# Side-chain swaps in a nanobody modelled against a TfoX N-terminal domain protein

The target was a bacterial protein containing a TfoX N-terminal domain, and the binder was a 120-residue nanobody (VHH). The site combined a set of β-strands with neighbouring loops, presenting methionines and aromatic residues alongside several lysines.

Target sequence: MAKVKLSYDQIAEKMVQKYEDVDHGKMMSSPALIHNNKVFAFYYGDSMVFKLGKDYDIKQHGEIKYEPLNPFKNKAPMLAWYVIGYDAVAQWDSLAEAAYKIMKEVFTADLKV

Starting nanobody: QVQLQESGGGLVQPGGSLRLSCAASGSGITIWSMGWYRQAPGKQREQVATIMNDGGTEYADSVKGRFTISRDNAKNTVYLQMNSLKPEDTAVYYCNAFVVVGGEDLVDSWGQGTQVTVSS

Predicted complex (target, then binder):
Amino acid sequence: MAKVKLSYDQIAEKMVQKYEDVDHGKMMSSPALIHNNKVFAFYYGDSMVFKLGKDYDIKQHGEIKYEPLNPFKNKAPMLAWYVIGYDAVAQWDSLAEAAYKIMKEVFTADLKV
Amino acid sequence: QVQLQESGGGLVQPGGSLRLSCAASGSGITIWSMGWYRQAPGKQREQVATIMNDGGTEYADSVKGRFTISRDNAKNTVYLQMNSLKPEDTAVYYCNAFVVVGGEDLVDSWGQGTQVTVSS
Repeated sequence: MAKVKLSYDQIAEKMVQKYEDVDHGKMMSSPALIHNNKVFAFYYGDSMVFKLGKDYDIKQHGEIKYEPLNPFKNKAPMLAWYVIGYDAVAQWDSLAEAAYKIMKEVFTADLKV
Repeated sequence: QVQLQESGGGLVQPGGSLRLSCAASGSGITIWSMGWYRQAPGKQREQVATIMNDGGTEYADSVKGRFTISRDNAKNTVYLQMNSLKPEDTAVYYCNAFVVVGGEDLVDSWGQGTQVTVSS
């Protein structure tokens, strides 16, 4: 419990320090990483969650157990979001980087349109 | 895409009460969390109270027992009942929401702020 949250905190601090356009979200129970007001990763129930897109090839990070994000009982799962438990904590850094870069590319494409 | 409209701020005497409201609107939105932050002159913005999609609440220690956050899910509206107000509660109060848009994006959205002044 404490070690899982500590791992999130260490990764989040690295991301905020490394990238000028990444901030901490204000959601207390599920702290988050944001780029231009959009969340790309967050802490959720002893796991970390990443917005990678539903067609993302997660196997490039190795054999990782994952589930789609499904926080609302009466709604469909959010297939673009990957819930990845502490058993894959070694991959959280690279997954956060991937989610950030994907979010940044989507944001840039939206501005051009 | 997500708009937050605050209301209910104003001037009140110490010991008085105010109720803040914040309504979220937008096409295809689902509220993940809503809450209130405040910023007094010369200070950093601080969390006051948050209510999550599952009904869980969190409060800053300085307001516990005096402030109550609640919601009306049918209206996508959150309320902050502020009782026993003190001069140190004087601040601009900002509504914040984490909102799922189109079942895919999670957006951190903020209102414009409403002034609360507690003055003897």

Residues are numbered sequentially along each chain, not by an antibody scheme. Structures and outcomes alike were computed, so every effect rests on a modelled interface and none on measurement. Each mutant was built on, and compared with, the best design so far, called the working design.

## 1. I29S

Binder Ile29, in CDR1, made no consistent contact with the target. Following I29S, the complex showed severely impaired predicted binding. The mutant could not be placed reliably on the target, and direct contacts did not explain why. Isoleucine may have supported CDR1 from within, which a small polar serine would do poorly.

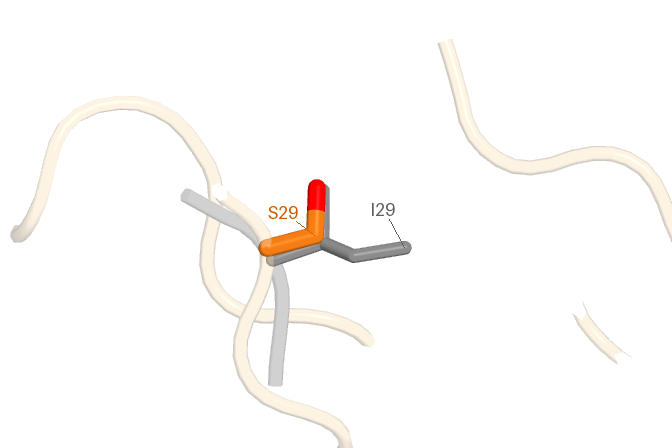
The I29S swap, with no target residue near enough to draw; close-ups show the old side chain in gray, the new in orange and target residues in blue. The close-ups each come from a single predicted structure, whose polar contacts are dashed; a bond that most other predictions lack is treated as absent in the text.

## 2. F98L

Binder Phe98, in CDR3, lay against target Gly25, Lys26, Met27 and Val39. With F98L swapped in, the nanobody ended up a weaker predicted binder. Leu98 retained only Met27, while binder Met52 lost target Met27 and binder Asp108 lost target Ile34. The shorter, branched leucine probably could not span this patch.

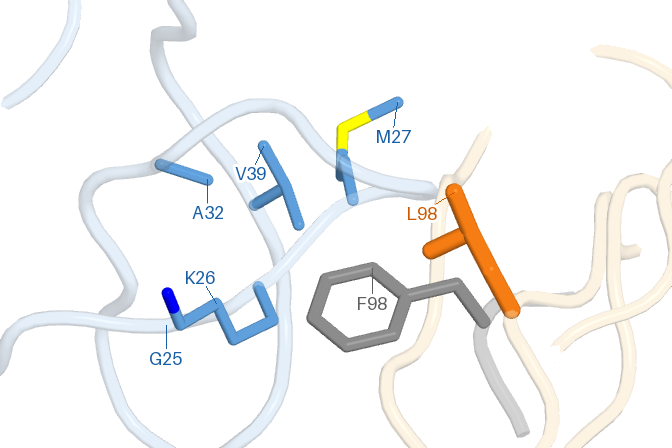
F98L beside target Gly25, Lys26, Met27, Ala32 and Val39.

## 3. V100L+D105E

In CDR3, binder Val100 touched target Phe72 and Met78, and binder Asp105 formed salt bridges with target Lys38 and Lys51. For the V100L+D105E mutant, the computed affinity declined sharply, and no dependable pose emerged. Each swap preserved chemical character but added a carbon, suggesting a tight fit at one or both positions. Their effects could not be separated.

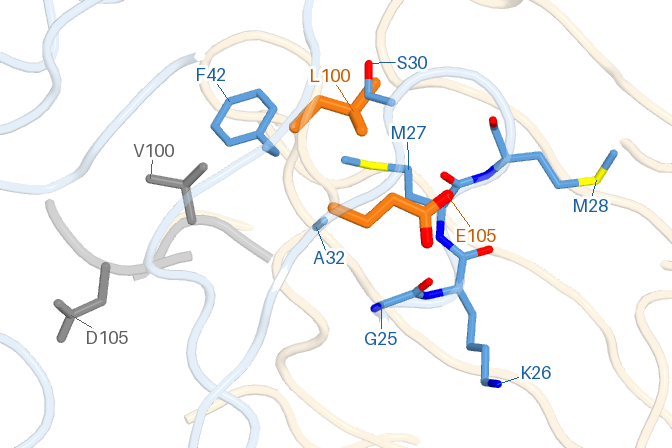
V100L+D105E laid onto the working design's pose, with target Gly25 to Met28, Ser30, Ala32 and Phe42.

## 4. E58D

Binder Glu58, in CDR2, rested on target Met28. What E58D did to predicted binding was reduce it. Asp58 had no persistent contact, presumably because it was too short to reach the methionine. Binder Tyr37 gained a hydrogen bond to the target Met28 backbone, but binder Trp32 and Met52 lost target Met27, and binder Asp108 lost target Ile34.

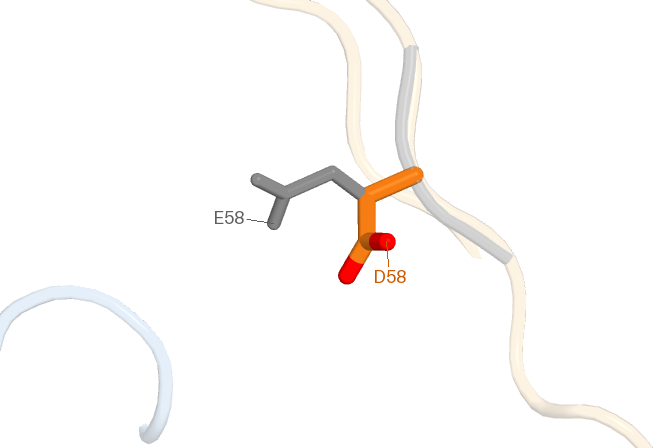
E58D, with the earlier binder laid onto the mutant's pose and no target residue close enough to draw.

## 5. D108Y

Binder Asp108, late in CDR3, touched target Ile34 and shared a backbone-to-backbone hydrogen bond with target Asn37. In mutant D108Y, modelled target binding was greatly enhanced. Tyr108 kept both interactions and extended onto target Gly25, although binder Tyr37 lost its packing and hydrogen bond with target Lys26. An aromatic ring probably suited the nonpolar isoleucine and the exposed backbone at glycine better than a carboxylate, which is costly to bury. This mutant became the working design.

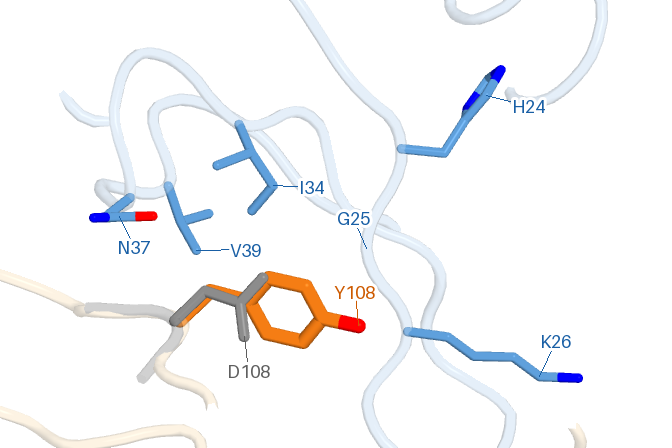
D108Y among target His24, Gly25, Lys26, Ile34, Asn37 and Val39.

## 6. N53S+E104D

Binder Asn53, in CDR2, touched target Phe72, while the backbone of binder Glu104, in CDR3, hydrogen-bonded to target Trp81. Carrying N53S+E104D, the nanobody was predicted to bind about as before. Ser53 still met Phe72, and Asp104 kept the Trp81 bond while adding a salt bridge to target Lys51. The shorter side chains apparently preserved what mattered, but neither swap was retained.

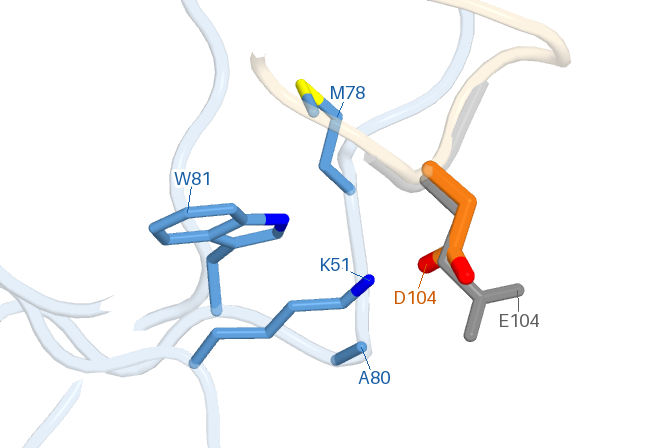
E104D from the double mutant, with target Lys51, Met78, Ala80 and Trp81.

## 7. D105Q

Binder Asp105 lay against target Lys38 and paired its charge with both Lys38 and Lys51. Following D105Q, the complex showed greatly impaired computed binding, and the model settled on no credible pose. Neutral glutamine cannot form salt bridges and is also longer than aspartate. Since the earlier mutant containing Glu105 also fared badly, length may have mattered as well as charge.

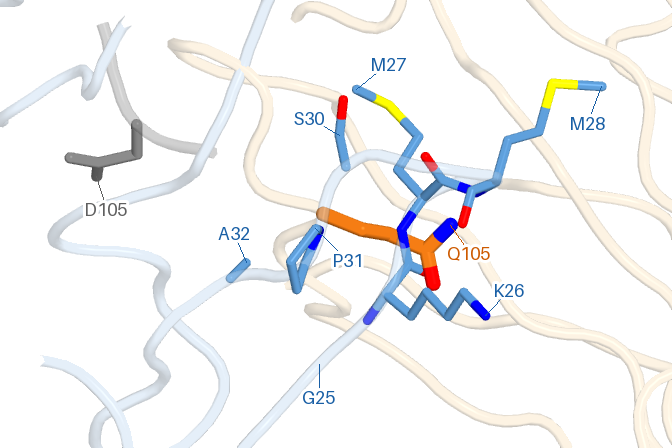
D105Q laid onto the working design's pose, with target Gly25 to Met28 and Ser30 to Ala32.

## 8. F98L

With Tyr108 in place, binder Phe98 covered target Lys26, Met27, Ala32 and Val39. Swapping in F98L here gave a much weaker predicted binder. Leu98 merely grazed Val39. Binder Tyr108 picked up target Ala32 and Val39, and binder Gln47 met target Met28, but binder Trp32 and Met52 lost target Met27 and binder Thr50 lost Met28. In both backgrounds, leucine seemed to fill this space poorly and loosen the packing around Met27.

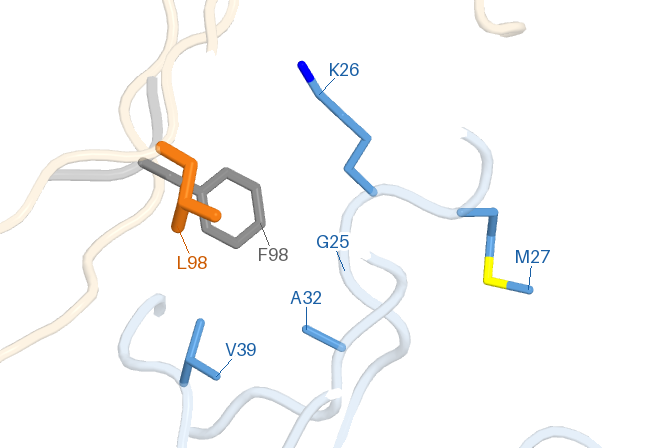
F98L in the Tyr108 background, with target Gly25, Lys26, Met27, Ala32 and Val39.

## 9. T30P+E104D

Binder Thr30, in CDR1, touched target Phe72 and Lys75, and binder Glu104 made its backbone bond to target Trp81. For T30P+E104D, the modelled affinity fell steeply. Asp104 kept that bond, but Pro30 touched only Phe72. Binder Trp32, Met52 and Phe98 lost target Phe72, Met27 and Ala32, respectively. Binder Asn53 gained a bond to the target Pro71 backbone, and binder Tyr108 reached target Lys26. As E104D had been tolerated alongside N53S, suspicion fell on proline, which restricts the backbone and may have distorted CDR1.

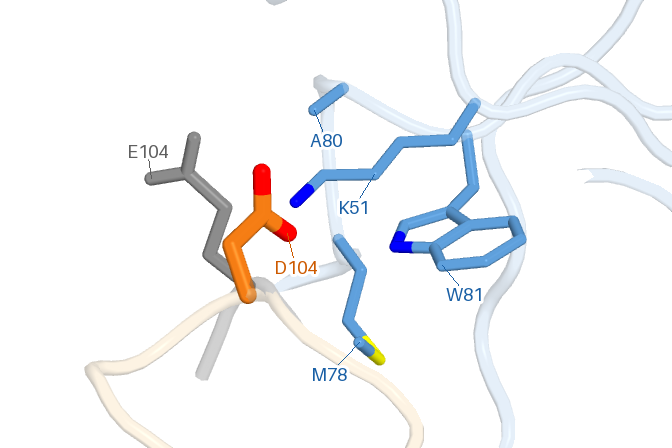
E104D from the T30P+E104D mutant, with target Lys51, Met78, Ala80 and Trp81.

## 10. E104D

This swap was next made alone at binder Glu104, whose link to target Trp81 ran through its backbone. What E104D did to predicted binding was essentially nothing. The bond persisted, as a main-chain interaction can when a side chain shortens. Asp104 formed a salt bridge with target Lys51, which brought no evident gain, perhaps because binder Asp105 already engaged that lysine. The result further implicated T30P in the preceding loss, and Glu104 stayed.

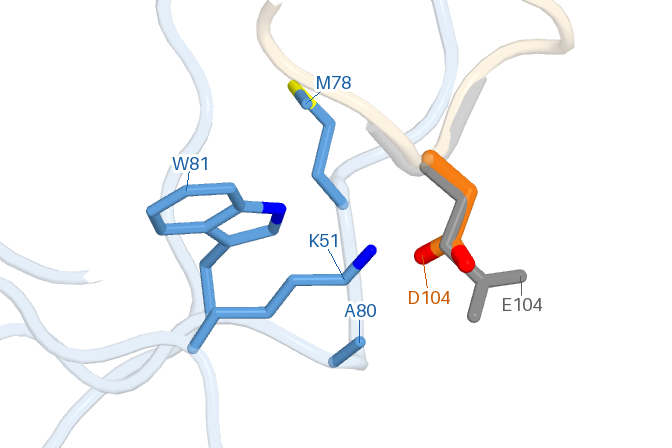
E104D alone, with target Lys51, Met78, Ala80 and Trp81.

## 11. D105Y+Y108L

Binder Asp105 held target Lys38 and Lys51, while binder Tyr108 lay on target Gly25 and Ile34 and bonded to the Asn37 backbone. In mutant D105Y+Y108L, predicted target binding was greatly diminished. The nanobody adopted a different pose, with its Tyr105 backbone bonded to target Thr108 and its Leu108 against target Glu97 and Ala98. Removing both the charge pairing and the ring at position 108 probably left CDR3 unable to hold its site, though neither swap was isolated.

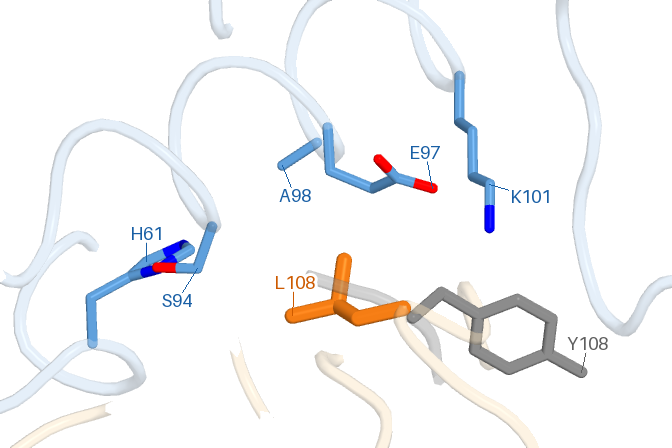
Y108L, with the earlier binder laid onto the mutant's pose, near target His61, Ser94, Glu97, Ala98 and Lys101.

## 12. S33D+Y108A

Binder Ser33, in CDR1, touched target Met27, and binder Tyr108 contacted target Gly25, Ile34 and Asn37. Bearing S33D+Y108A, the nanobody was expected to bind far less readily, and its position on the target was uncertain. Aspartate would put a charge against the nonpolar methionine, while alanine would vacate the space the ring had covered. Either or both could have caused the loss.

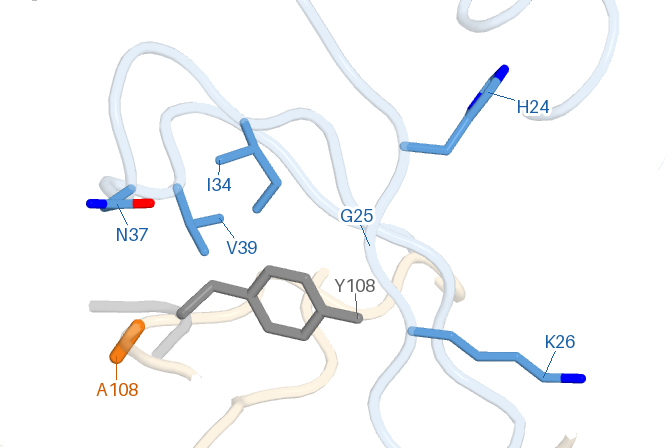
Y108A laid onto the working design's pose, with target His24, Gly25, Lys26, Ile34, Asn37 and Val39.

## 13. W32A

Binder Trp32, in CDR1, nestled among target Met27, Phe42, Tyr44, Leu69, Pro71 and Phe72. Following W32A, the complex showed heavily impaired predicted binding. Ala32 only brushed Phe72, and binder Met52 lost target Met27. A methyl group could hardly replace the broad indole in this aromatic, hydrophobic pocket, so tryptophan appeared to be a principal anchor.

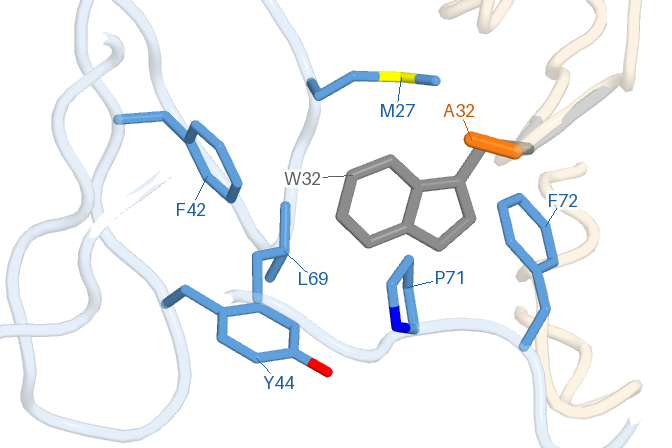
W32A with target Met27, Phe42, Tyr44, Leu69, Pro71 and Phe72.

## 14. M52L+F98M

Binder Met52, in CDR2, touched target Met27 and Met28, and binder Phe98 covered target Lys26, Met27, Ala32 and Val39. With M52L+F98M swapped in, the nanobody ended up a stronger predicted binder. Leu52 kept both methionines, and Met98 touched Met27 and Val39. Unbranched and flexible, methionine may have bridged these residues where leucine at position 98 had not. The contacts alone did not explain the gain, and neither swap could be credited separately. Both entered the working design.

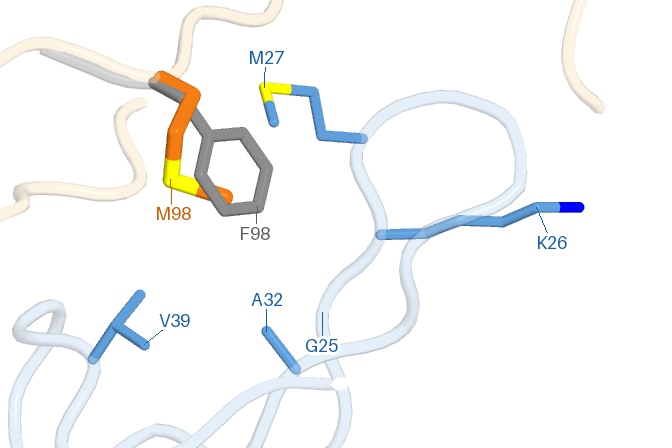
F98M from the double mutant, with target Gly25, Lys26, Met27, Ala32 and Val39.

## 15. Y108D

Binder Tyr108 now lay on target Gly25, Lys26 and Ile34 and hydrogen-bonded to the backbones of Lys26 and Asn37. For the Y108D mutant, the computed affinity dropped sharply. Asp108 kept only the Asn37 bond. Binder Leu52 lost target Met27 and binder Glu58 lost target Met28, although binder Asn53 gained a bond to the target Pro71 backbone. This reversal supported the view that the tyrosine side chain supplied the earlier benefit, since the main-chain bond formed with either residue.

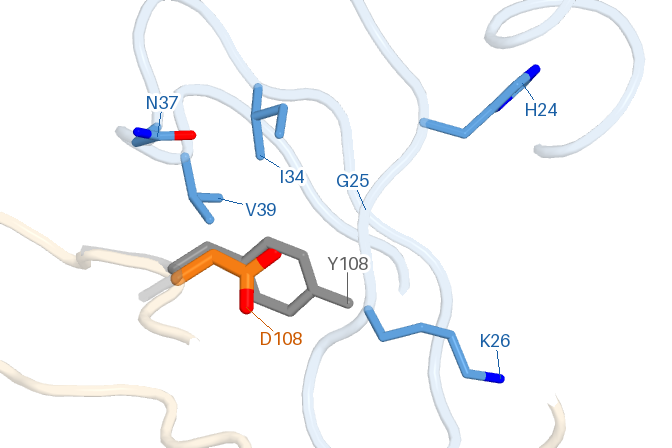
Y108D among target His24, Gly25, Lys26, Ile34, Asn37 and Val39.

## 16. E58Y

Binder Glu58 again rested on target Met28. What E58Y did to predicted binding was reduce it greatly. Tyr58 still touched Met28, binder Asn53 gained a bond to the target Pro71 backbone, and binder Glu104 met target Lys51, so the contacts did not account for the decline. Given the aspartate result, this position may have preferred glutamate's combination of reach, flexibility and charge. Glu58 was retained.

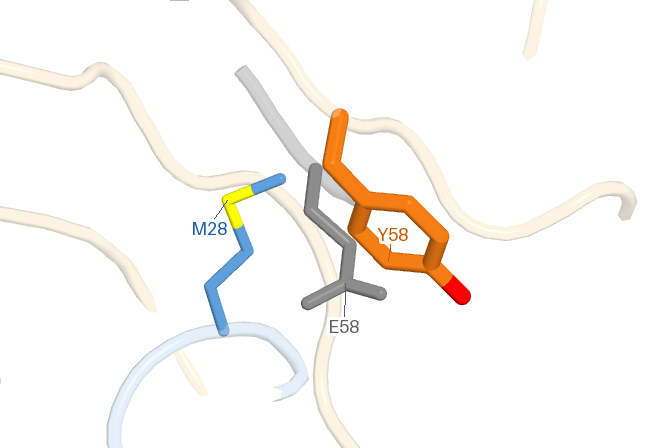
E58Y beside target Met28.

## The resulting design

The best design overall carried M52L+F98M+D108Y. Its predicted binding was far better than that of the starting nanobody, and its interface was modelled with confidence.

Final sequence: QVQLQESGGGLVQPGGSLRLSCAASGSGITIWSMGWYRQAPGKQREQVATILNDGGTEYADSVKGRFTISRDNAKNTVYLQMNSLKPEDTAVYYCNAMVVVGGEDLVYSWGQGTQVTVSS

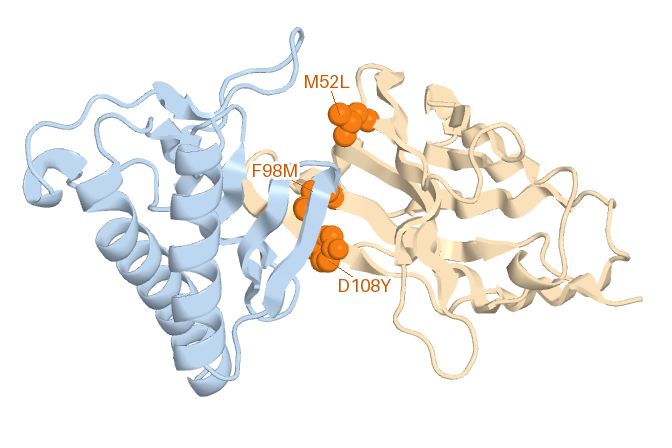
The whole final complex, with the target pale blue, the binder pale orange and the side chains that differ from the start as orange spheres.

## What the target asked of a binder

The predictions favored a large aromatic residue at binder position 32, where tryptophan filled the pocket around target Phe42, Tyr44 and Phe72. They favored tyrosine at binder position 108, over target Gly25, Lys26 and Ile34, and aspartate at binder position 105, paired with target Lys38 and Lys51. Between those CDR3 positions, binder Leu106 lay on target Val39, Phe42 and Trp81 and bonded to the Val39 backbone, although it was never varied.

Around target Met27, Met28 and Val39, the predictions favored nonpolar side chains of suitable shape, with binder Leu52 and Met98 the best pairing tried, and glutamate at binder position 58. Binder positions 53 and 104 tolerated the shorter serine and aspartate without benefit.

The binder swaps to avoid, by the same predictions, were serine at 29, alanine at 32, aspartate or tyrosine at 58, leucine at 98, glutamine at 105, aspartate at 108 and probably proline at 30. Aspartate at 33, leucine at 100, glutamate or tyrosine at 105, and leucine or alanine at 108 appeared only in unfavorable pairs, so they remained suspect without being individually implicated.